The target was an ACT domain-containing protein from Sphingomonadales.

Target sequence: MEASSATGTATFVVTAARCPQLLCRLLGLFAQQDRVVEALSVEARPRGYRAAITIAGIDAQRAEIIEHKMRAIVSVRTVRLRFG

Starting minibinder: MREYVDQIKSYADYAAVEFEGGDEILTLEHKDRKKMKDLVKKVVNNLDVKSIELEGKDEVKVRINTKGLPEDQLKKLVEIIKEVLQ

Computed backbone of the complex, before any changes:
């Protein structure tokens, strides 16, 4: 079928409850892959965290898998995935 | 945090503290992306910083908002930086 071999830049915008291990879990999703974290921000909010993670060299199918894994983390409330 | 910058200057390609909108921002630059990612992980896990950002490819920049950080945590931040970037 259409091979989504095209890679690009993906940004994951995550909101979550305060959890000391949250960032480790989020970054752990990328540690076993060749993908490079180009940018990362974590901002403390009154009711939790907002994190943005920008990854280069990732295709859409892989990004979607990671999005699902992020949503499976108990403390994570929302995940938005943007390409480009 | 300004009084501690001299202790960490030799561990990074750039280290400075600036005030932005009433917040105190520590900026560090280093070439080793793995070390800078480890720094971010340890800071988020061990300290109550207001925010932390990492960006860049060839020279990685980390910006830490230290506003309101207690003195004991400022000292821990210095220790973490020395440990990770040595």
């Amino acid at each position: 079928m259409e091979a989504s071999s095209a890679t690009g830049t993906a940004t994951f915008v995550v909101t979550a409850a305060r959890c000391p291990q949250l960032l480790c879990r989020l970054l752990g999703l990328f540690a076993q892959q060749d993908r490079v974290v180009e940018a990362l921000s974590v901002e403390a909010r009154p009711r939790g965290y907002r994190a943005a993670i920008t990854i280069a060299g990732i295709d859409a199918q892989r990004a979607e898998i990671i999005e699902h894994k992020m949503r499976a983390i108990v403390s994570v409330r929302t995940v938005r995935l943007r390409f480009g | 945090m300004r009084e501690y910058v001299d202790q960490i200057k030799s561990y990074a390609d750039y280290a400075a503290v600036e005030f932005e909108g009433g917040d105190e921002i520590l900026t560090l630059e280093h070439k080793d992306r793995k070390k800078m990612k480890d720094l971010v992980k340890k800071v988020v896990n061990n300290l109550d910083v207001k925010s932390i950002e990492l960006e860049g490819k060839d020279e990685v920049k980390v910006r830490i908002n230290t506003k309101g950080l207690p003195e004991d945590q400022l000292k821990k931040l210095v220790e973490i930086i020395k440990e990770v970037l040595q």

Every structure and outcome here reflects how a prediction model saw the interface, and none was measured in a lab.

The first mutant was V44→L/E53→L. Binder V44, in helix 2, had rested against target L23, and binder E53, in strand 3, against target S41. With both edits, the parent (the best design so far) was predicted to be the better binder, and it was kept. The mutant could not be placed reliably on the target. Leucine may have crowded position 44 or been too greasy at 53, but the two effects could not be separated.

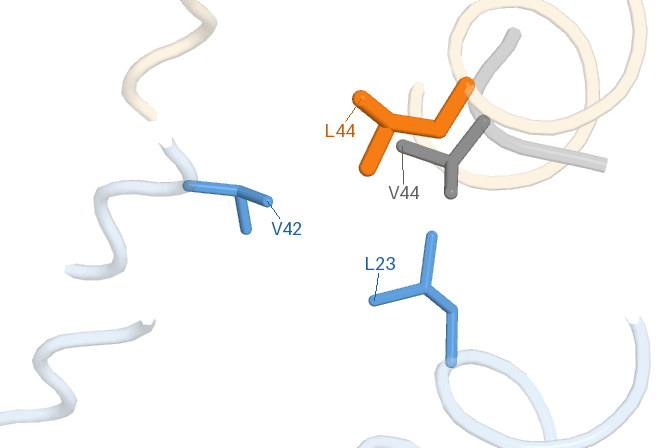
V44→L beside target L23 and V42, with the old side chain in gray, the new one in orange and target residues in blue. These views use one predicted model apiece and draw its polar contacts as dashes; the discussion ignores those that don't recur across predictions.

N45→I changed a helix 2 residue that had only grazed target P20, Q21 and C24. On inspection, it left predicted binding about the same. The isoleucine settled against target C24, as did binder K41, and binder D48 formed a salt bridge with target R18. These contacts brought no net gain, so the edit was dropped.

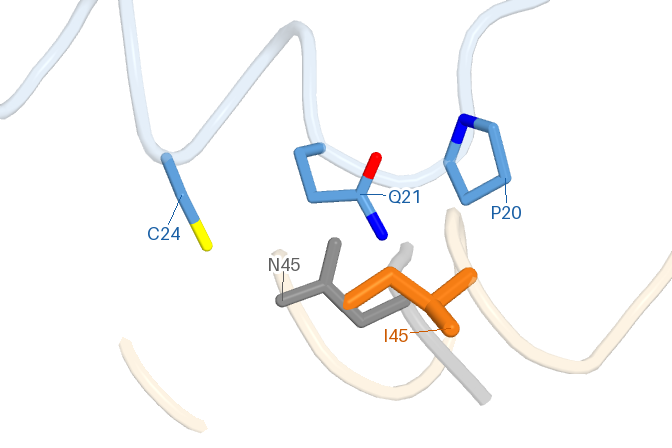
N45→I with target P20, Q21 and C24.

I52→N fell in strand 3, where the isoleucine's backbone had hydrogen-bonded to that of target V42. The model's verdict was much weaker binding, with no dependable placement of the binder. Asparagine has the same backbone groups, so the side chain was the likely cause: a polar amide is a poor substitute for a β-branched hydrocarbon that favors strands and suits a valine neighbor.

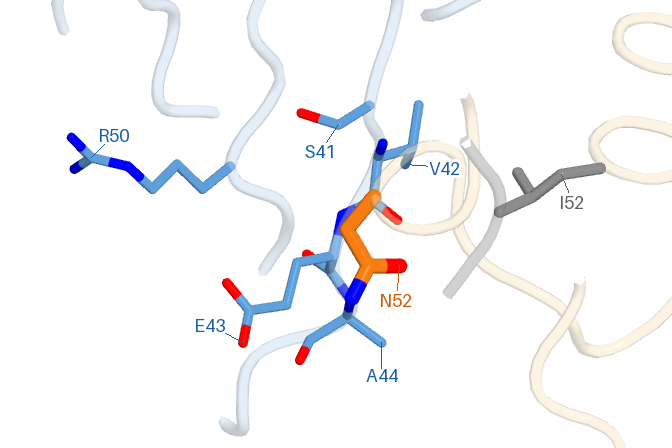
I52→N laid onto the parent's pose, with target S41, V42, E43 and A44.

E53→D shortened the acidic side chain lying against target S41. The mutant was predicted to roughly match the parent. Aspartate kept the contact and added a hydrogen bond to that serine, but an exposed hydrogen bond often just replaces one with water, which may be why it earned nothing. E53 stayed.

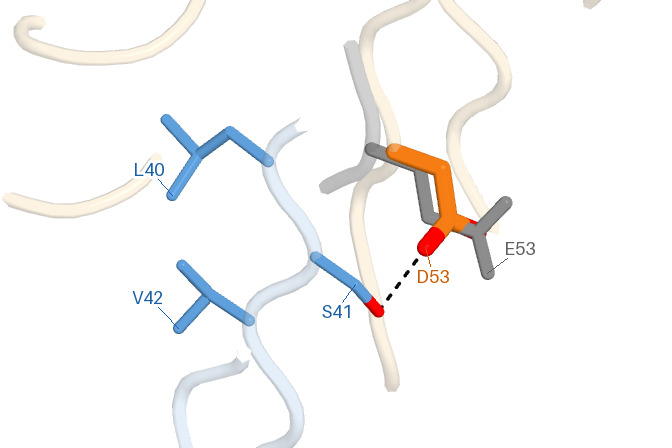
E53→D with target L40, S41 and V42.

N45→D put a charge on the residue that had brushed target P20, Q21 and C24. It turned out to improve predicted binding, and the mutant became the parent. The aspartate hydrogen-bonded to the backbone of target Q21, and binder K41 gained contact with target C24. That lysine contact had also appeared with N45→I, without benefit, so the hydrogen bond was the likelier explanation. Target Q21 lies just ahead of a helix, where free backbone NH groups tend to welcome a carboxylate.

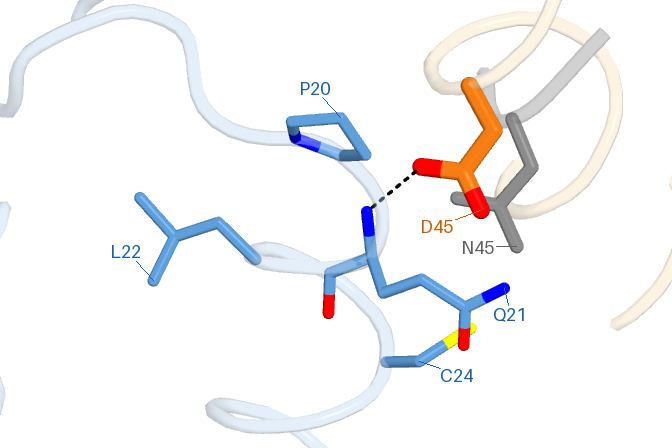
N45→D with target P20, Q21, L22 and C24.

S51→Y placed an aromatic ring in strand 3, where serine had lain against target E43. In the prediction it hurt binding badly, and it was discarded. No convincing complex emerged. The ring may have been too large to sit beside the target's strand.

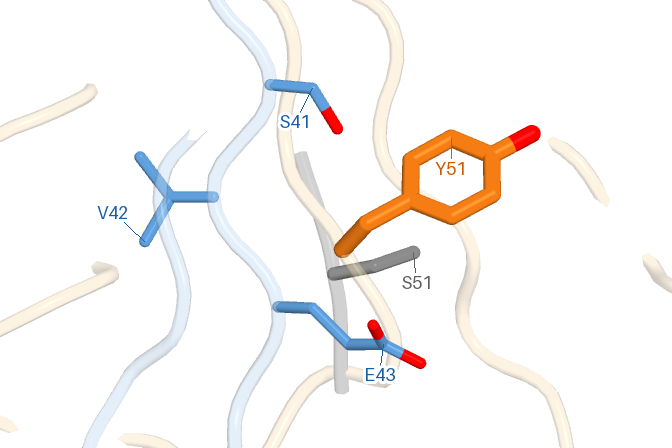
S51→Y with target S41, V42 and E43.

V44→K replaced a valine that in this parent nestled among target L23, V42 and Y49. The parent was expected to be by far the better binder. The model found no trustworthy pose for the mutant, probably because a long, charged side chain did not suit this compact hydrophobic patch. The earlier leucine mutant was consistent with a tight fit here, although its second edit left that uncertain.

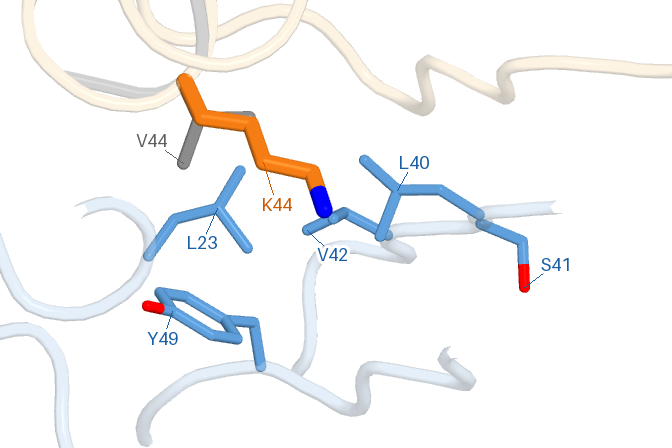
V44→K laid onto the parent's pose, with target L23, L40, V42 and Y49.

S51→A removed the hydroxyl from the serine next to target E43. A look at the model showed weaker predicted binding, and serine was retained. Alanine made only faint contact with target V42 and E43. Since tyrosine had also lost, the position seemed to want a side chain that was both small and polar.

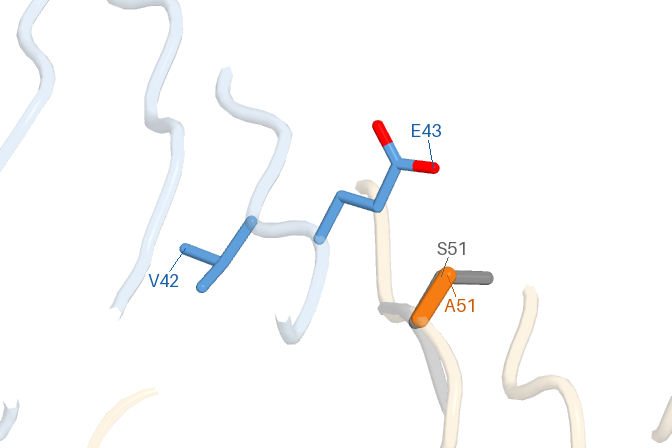
S51→A with target V42 and E43.

K57→E reversed the charge of a binder loop residue that had formed a salt bridge with target E38 in the starting design, though it only skimmed that residue in this parent. The edit appeared very damaging to predicted binding and was rejected. The binder no longer had a well-defined position. Repulsion between the two glutamates was a plausible cause, since charges act even without close contact.

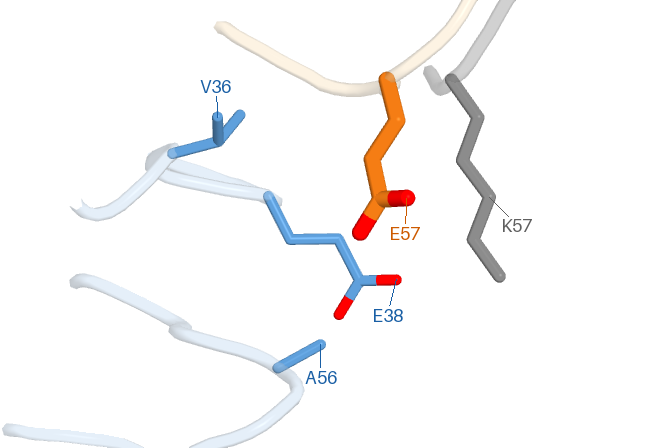
K57→E with target V36, E38 and A56.

K41→V shortened a helix 2 residue that had leaned on target C24 and L27. The mutant was predicted to outperform the parent by a wide margin, and it took its place. The valine contacted target L23, and binder V44 gained a backbone hydrogen bond to target R18. A compact nonpolar group probably suited this hydrophobic helix face better than a flexible, charged one, and may have let helix 2 seat more snugly.

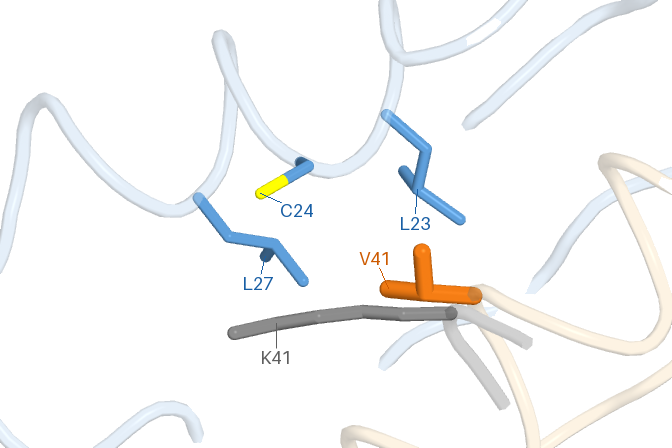
K41→V with target L23, C24 and L27.

S10→G was in helix 1, at a residue with no persistent target contact. On examination, it did not move predicted binding appreciably and was not kept. Glycine made no lasting contact either, and any cost to the helix did not show in the outcome.

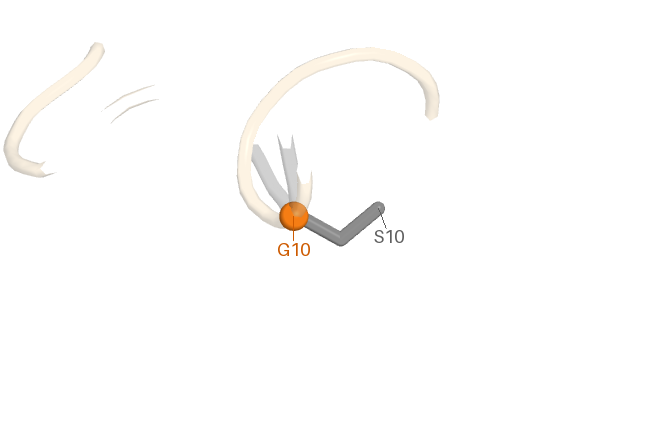
S10→G, with no target residue near enough to draw.

I52→Y enlarged the strand 3 residue that both paired with target V42 through the backbone and pressed on it through the side chain. The prediction was a severe loss of binding, and isoleucine stayed. The mutant could not be docked with any certainty. With asparagine and tyrosine both failing, shape seemed to matter here as well as polarity.

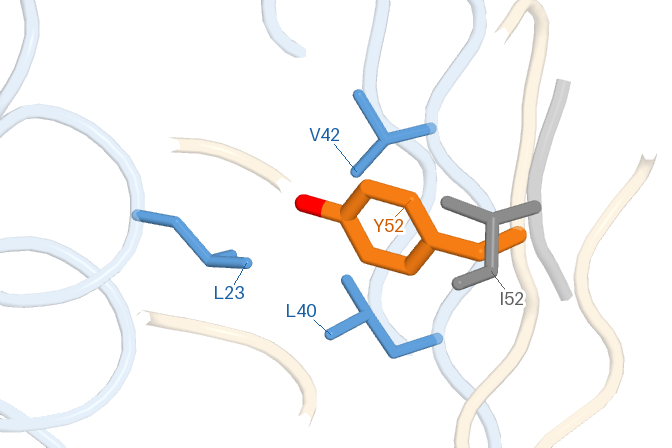
I52→Y with target L23, L40 and V42.

A12→V altered a binder loop residue that had made no regular contact with the target. The mutant and parent were computed to bind about equally, so the parent stood. Valine also stayed clear of the target, leaving its extra hydrophobic surface without a partner there.

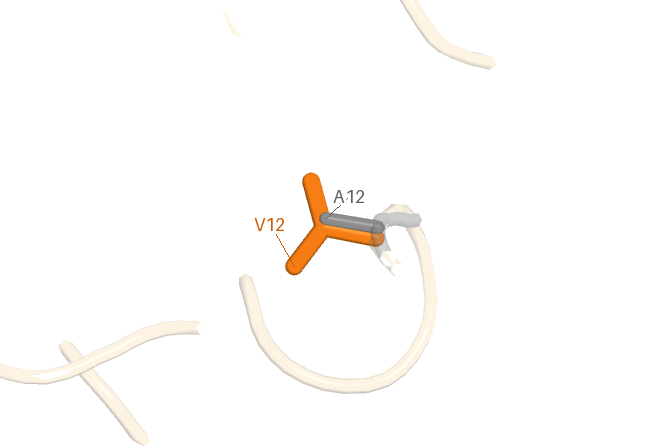
A12→V, with no target residue close enough to show.

L54→V trimmed a strand 3 residue whose backbone had hydrogen-bonded to that of target L40. In the model, it proved to impair binding greatly, and it was set aside. Valine kept the backbone bond and touched target L40, and binder K57 regained its salt bridge with target E38. However, binder V40 lost contact with target L40, and binder E53 with target S41. The shorter, branched side chain may have shifted the surrounding packing, though these contacts hardly explained so large a drop.

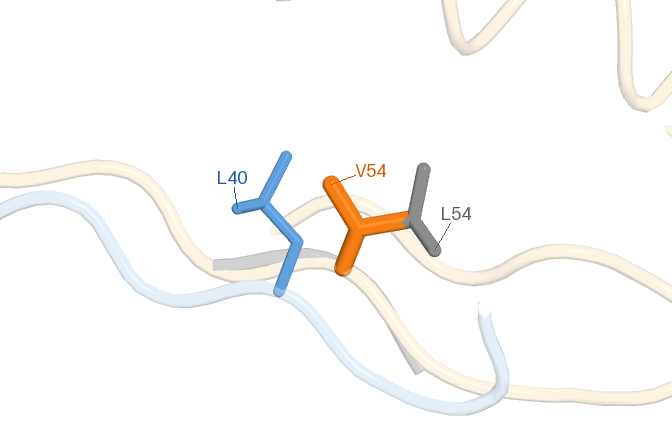
L54→V with target L40.

K34→E/K37→L changed two lysines in helix 2. Binder K34 had had no consistent target contact, and binder K37 had just reached target V37. Together the edits were predicted to help binding, and both were carried into the new parent. Binder L37 lay against target V37, while binder E34 remained out of contact. The new hydrophobic contact offered a reasonable explanation, but the charge change could also have contributed, and neither edit was tested alone.

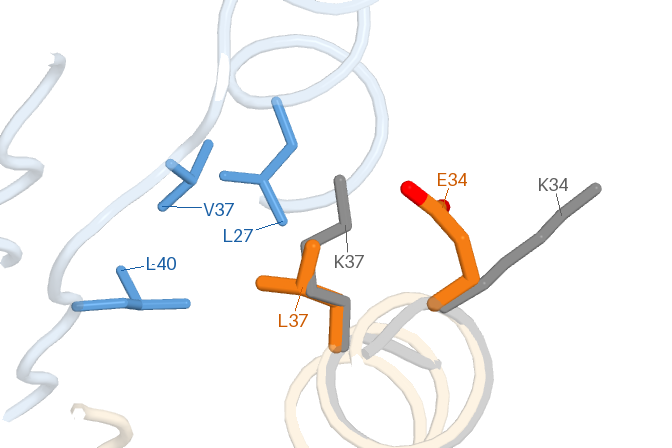
K34→E/K37→L with target L27, V37 and L40.

K50→W changed a strand 3 residue that had been paired with target A44 by a backbone hydrogen bond. The mutant was expected to bind about as well as the parent and was not adopted. Tryptophan preserved that bond and added no contact, suggesting that this position served mainly through its backbone.

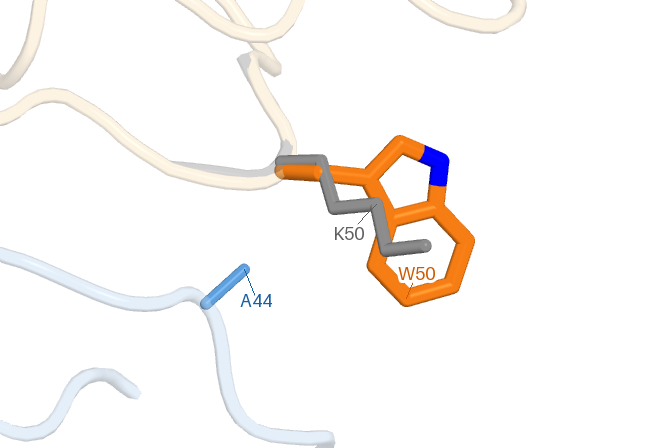
K50→W with target A44.

E53→Q removed the charge from the side chain resting on target S41. Inspection showed essentially no change in predicted binding, and glutamate was kept. Glutamine lay against the same serine. Taken with the aspartate mutant, this suggested that neither the charge nor the exact length of this polar side chain was critical.

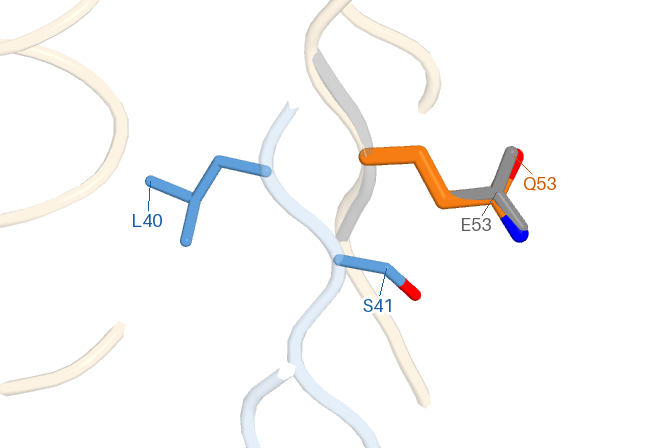
E53→Q with target L40 and S41.

I52→F swapped in a purely nonpolar ring at the residue that had held target V42 by both backbone and side chain. The computed effect on binding was strongly harmful, and the parent remained. Phenylalanine kept both interactions, but neighboring binder E53 lost contact with target S41. Hydrophobicity alone was evidently not enough. All three replacements lacked isoleucine's compact, β-branched aliphatic shape, which was probably what the site needed.

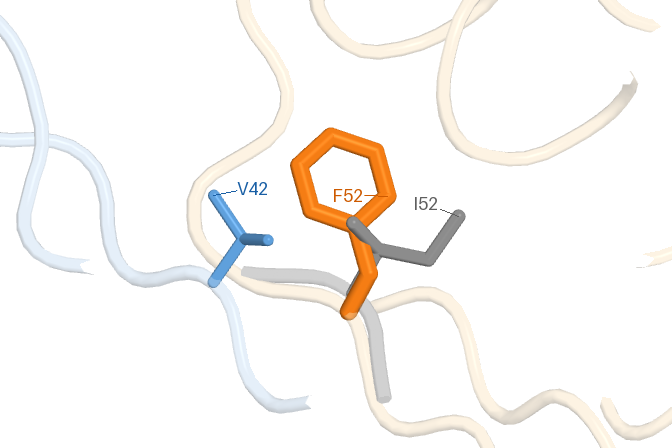
I52→F with target V42.

V40→A reduced a helix 2 side chain that had been in contact with target L40. The parent was predicted to be the better binder and was retained. Alanine scarcely reached target L23 and L40. Binder D45 traded its hydrogen bond to the target Q21 backbone for one to the target L23 backbone, while still touching Q21. Binder D48 gained a salt bridge with target R18, and binder E53 lost target S41. The new polar contacts apparently could not repay the lost hydrophobic packing.

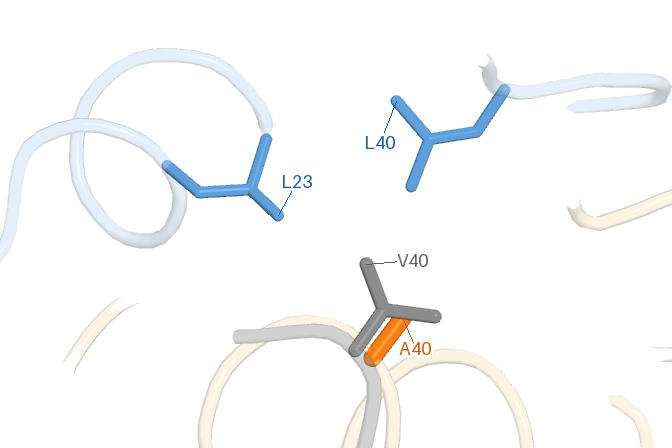
V40→A with target L23 and L40.

The best design overall carried K34→E/K37→L/K41→V/N45→D. It was predicted to bind far better than the starting design, and its interface was modelled with confidence.

Final sequence: MREYVDQIKSYADYAAVEFEGGDEILTLEHKDREKMLDLVVKVVDNLDVKSIELEGKDEVKVRINTKGLPEDQLKKLVEIIKEVLQ

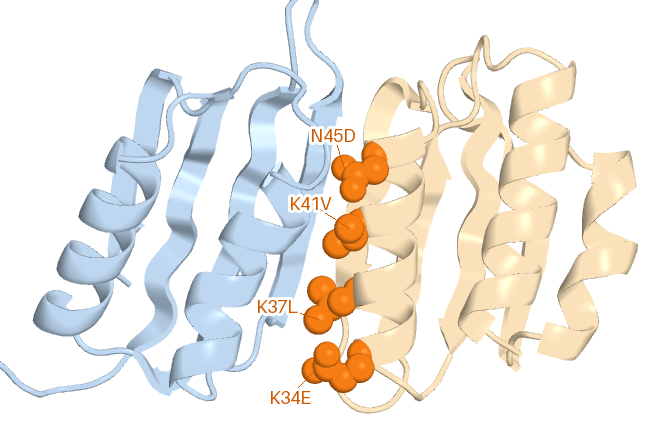
The final complex, with the target in pale blue, the binder in pale orange and the side chains that differ from the start as orange spheres.

The predictions favored a binder that paired a strand with the target and laid a largely nonpolar helix face beside it. In the strand, the backbones of binder K50, I52 and L54 bonded to target A44, V42 and L40, respectively. Position 52 wanted isoleucine over a polar or aromatic residue, position 54 leucine over valine, and position 51 a small polar serine beside target E43. Position 50 tolerated tryptophan, and position 53 accepted other polar side chains, without gain.

On the helix, the predictions favored modest aliphatic side chains: binder V40 against target L40, V41 against target L23 and C24, and V44 against target L23, V42 and Y49. Binder L37 on target V37 fitted the pattern, though it was only tested together with E34. Hydrogen bonds bordered this patch, from binder D45 to the backbone of target Q21 and from binder R33 to the backbone of target V37.

The choices to avoid, by these predictions, were lysine at binder positions 41 and 44, aromatic rings at 51 and 52, trimming the side chains at 40, 51 or 54, and an acid at 57 near target E38. Extra hydrogen bonds and salt bridges did not reliably improve predicted binding, least of all when hydrophobic packing was lost along the way.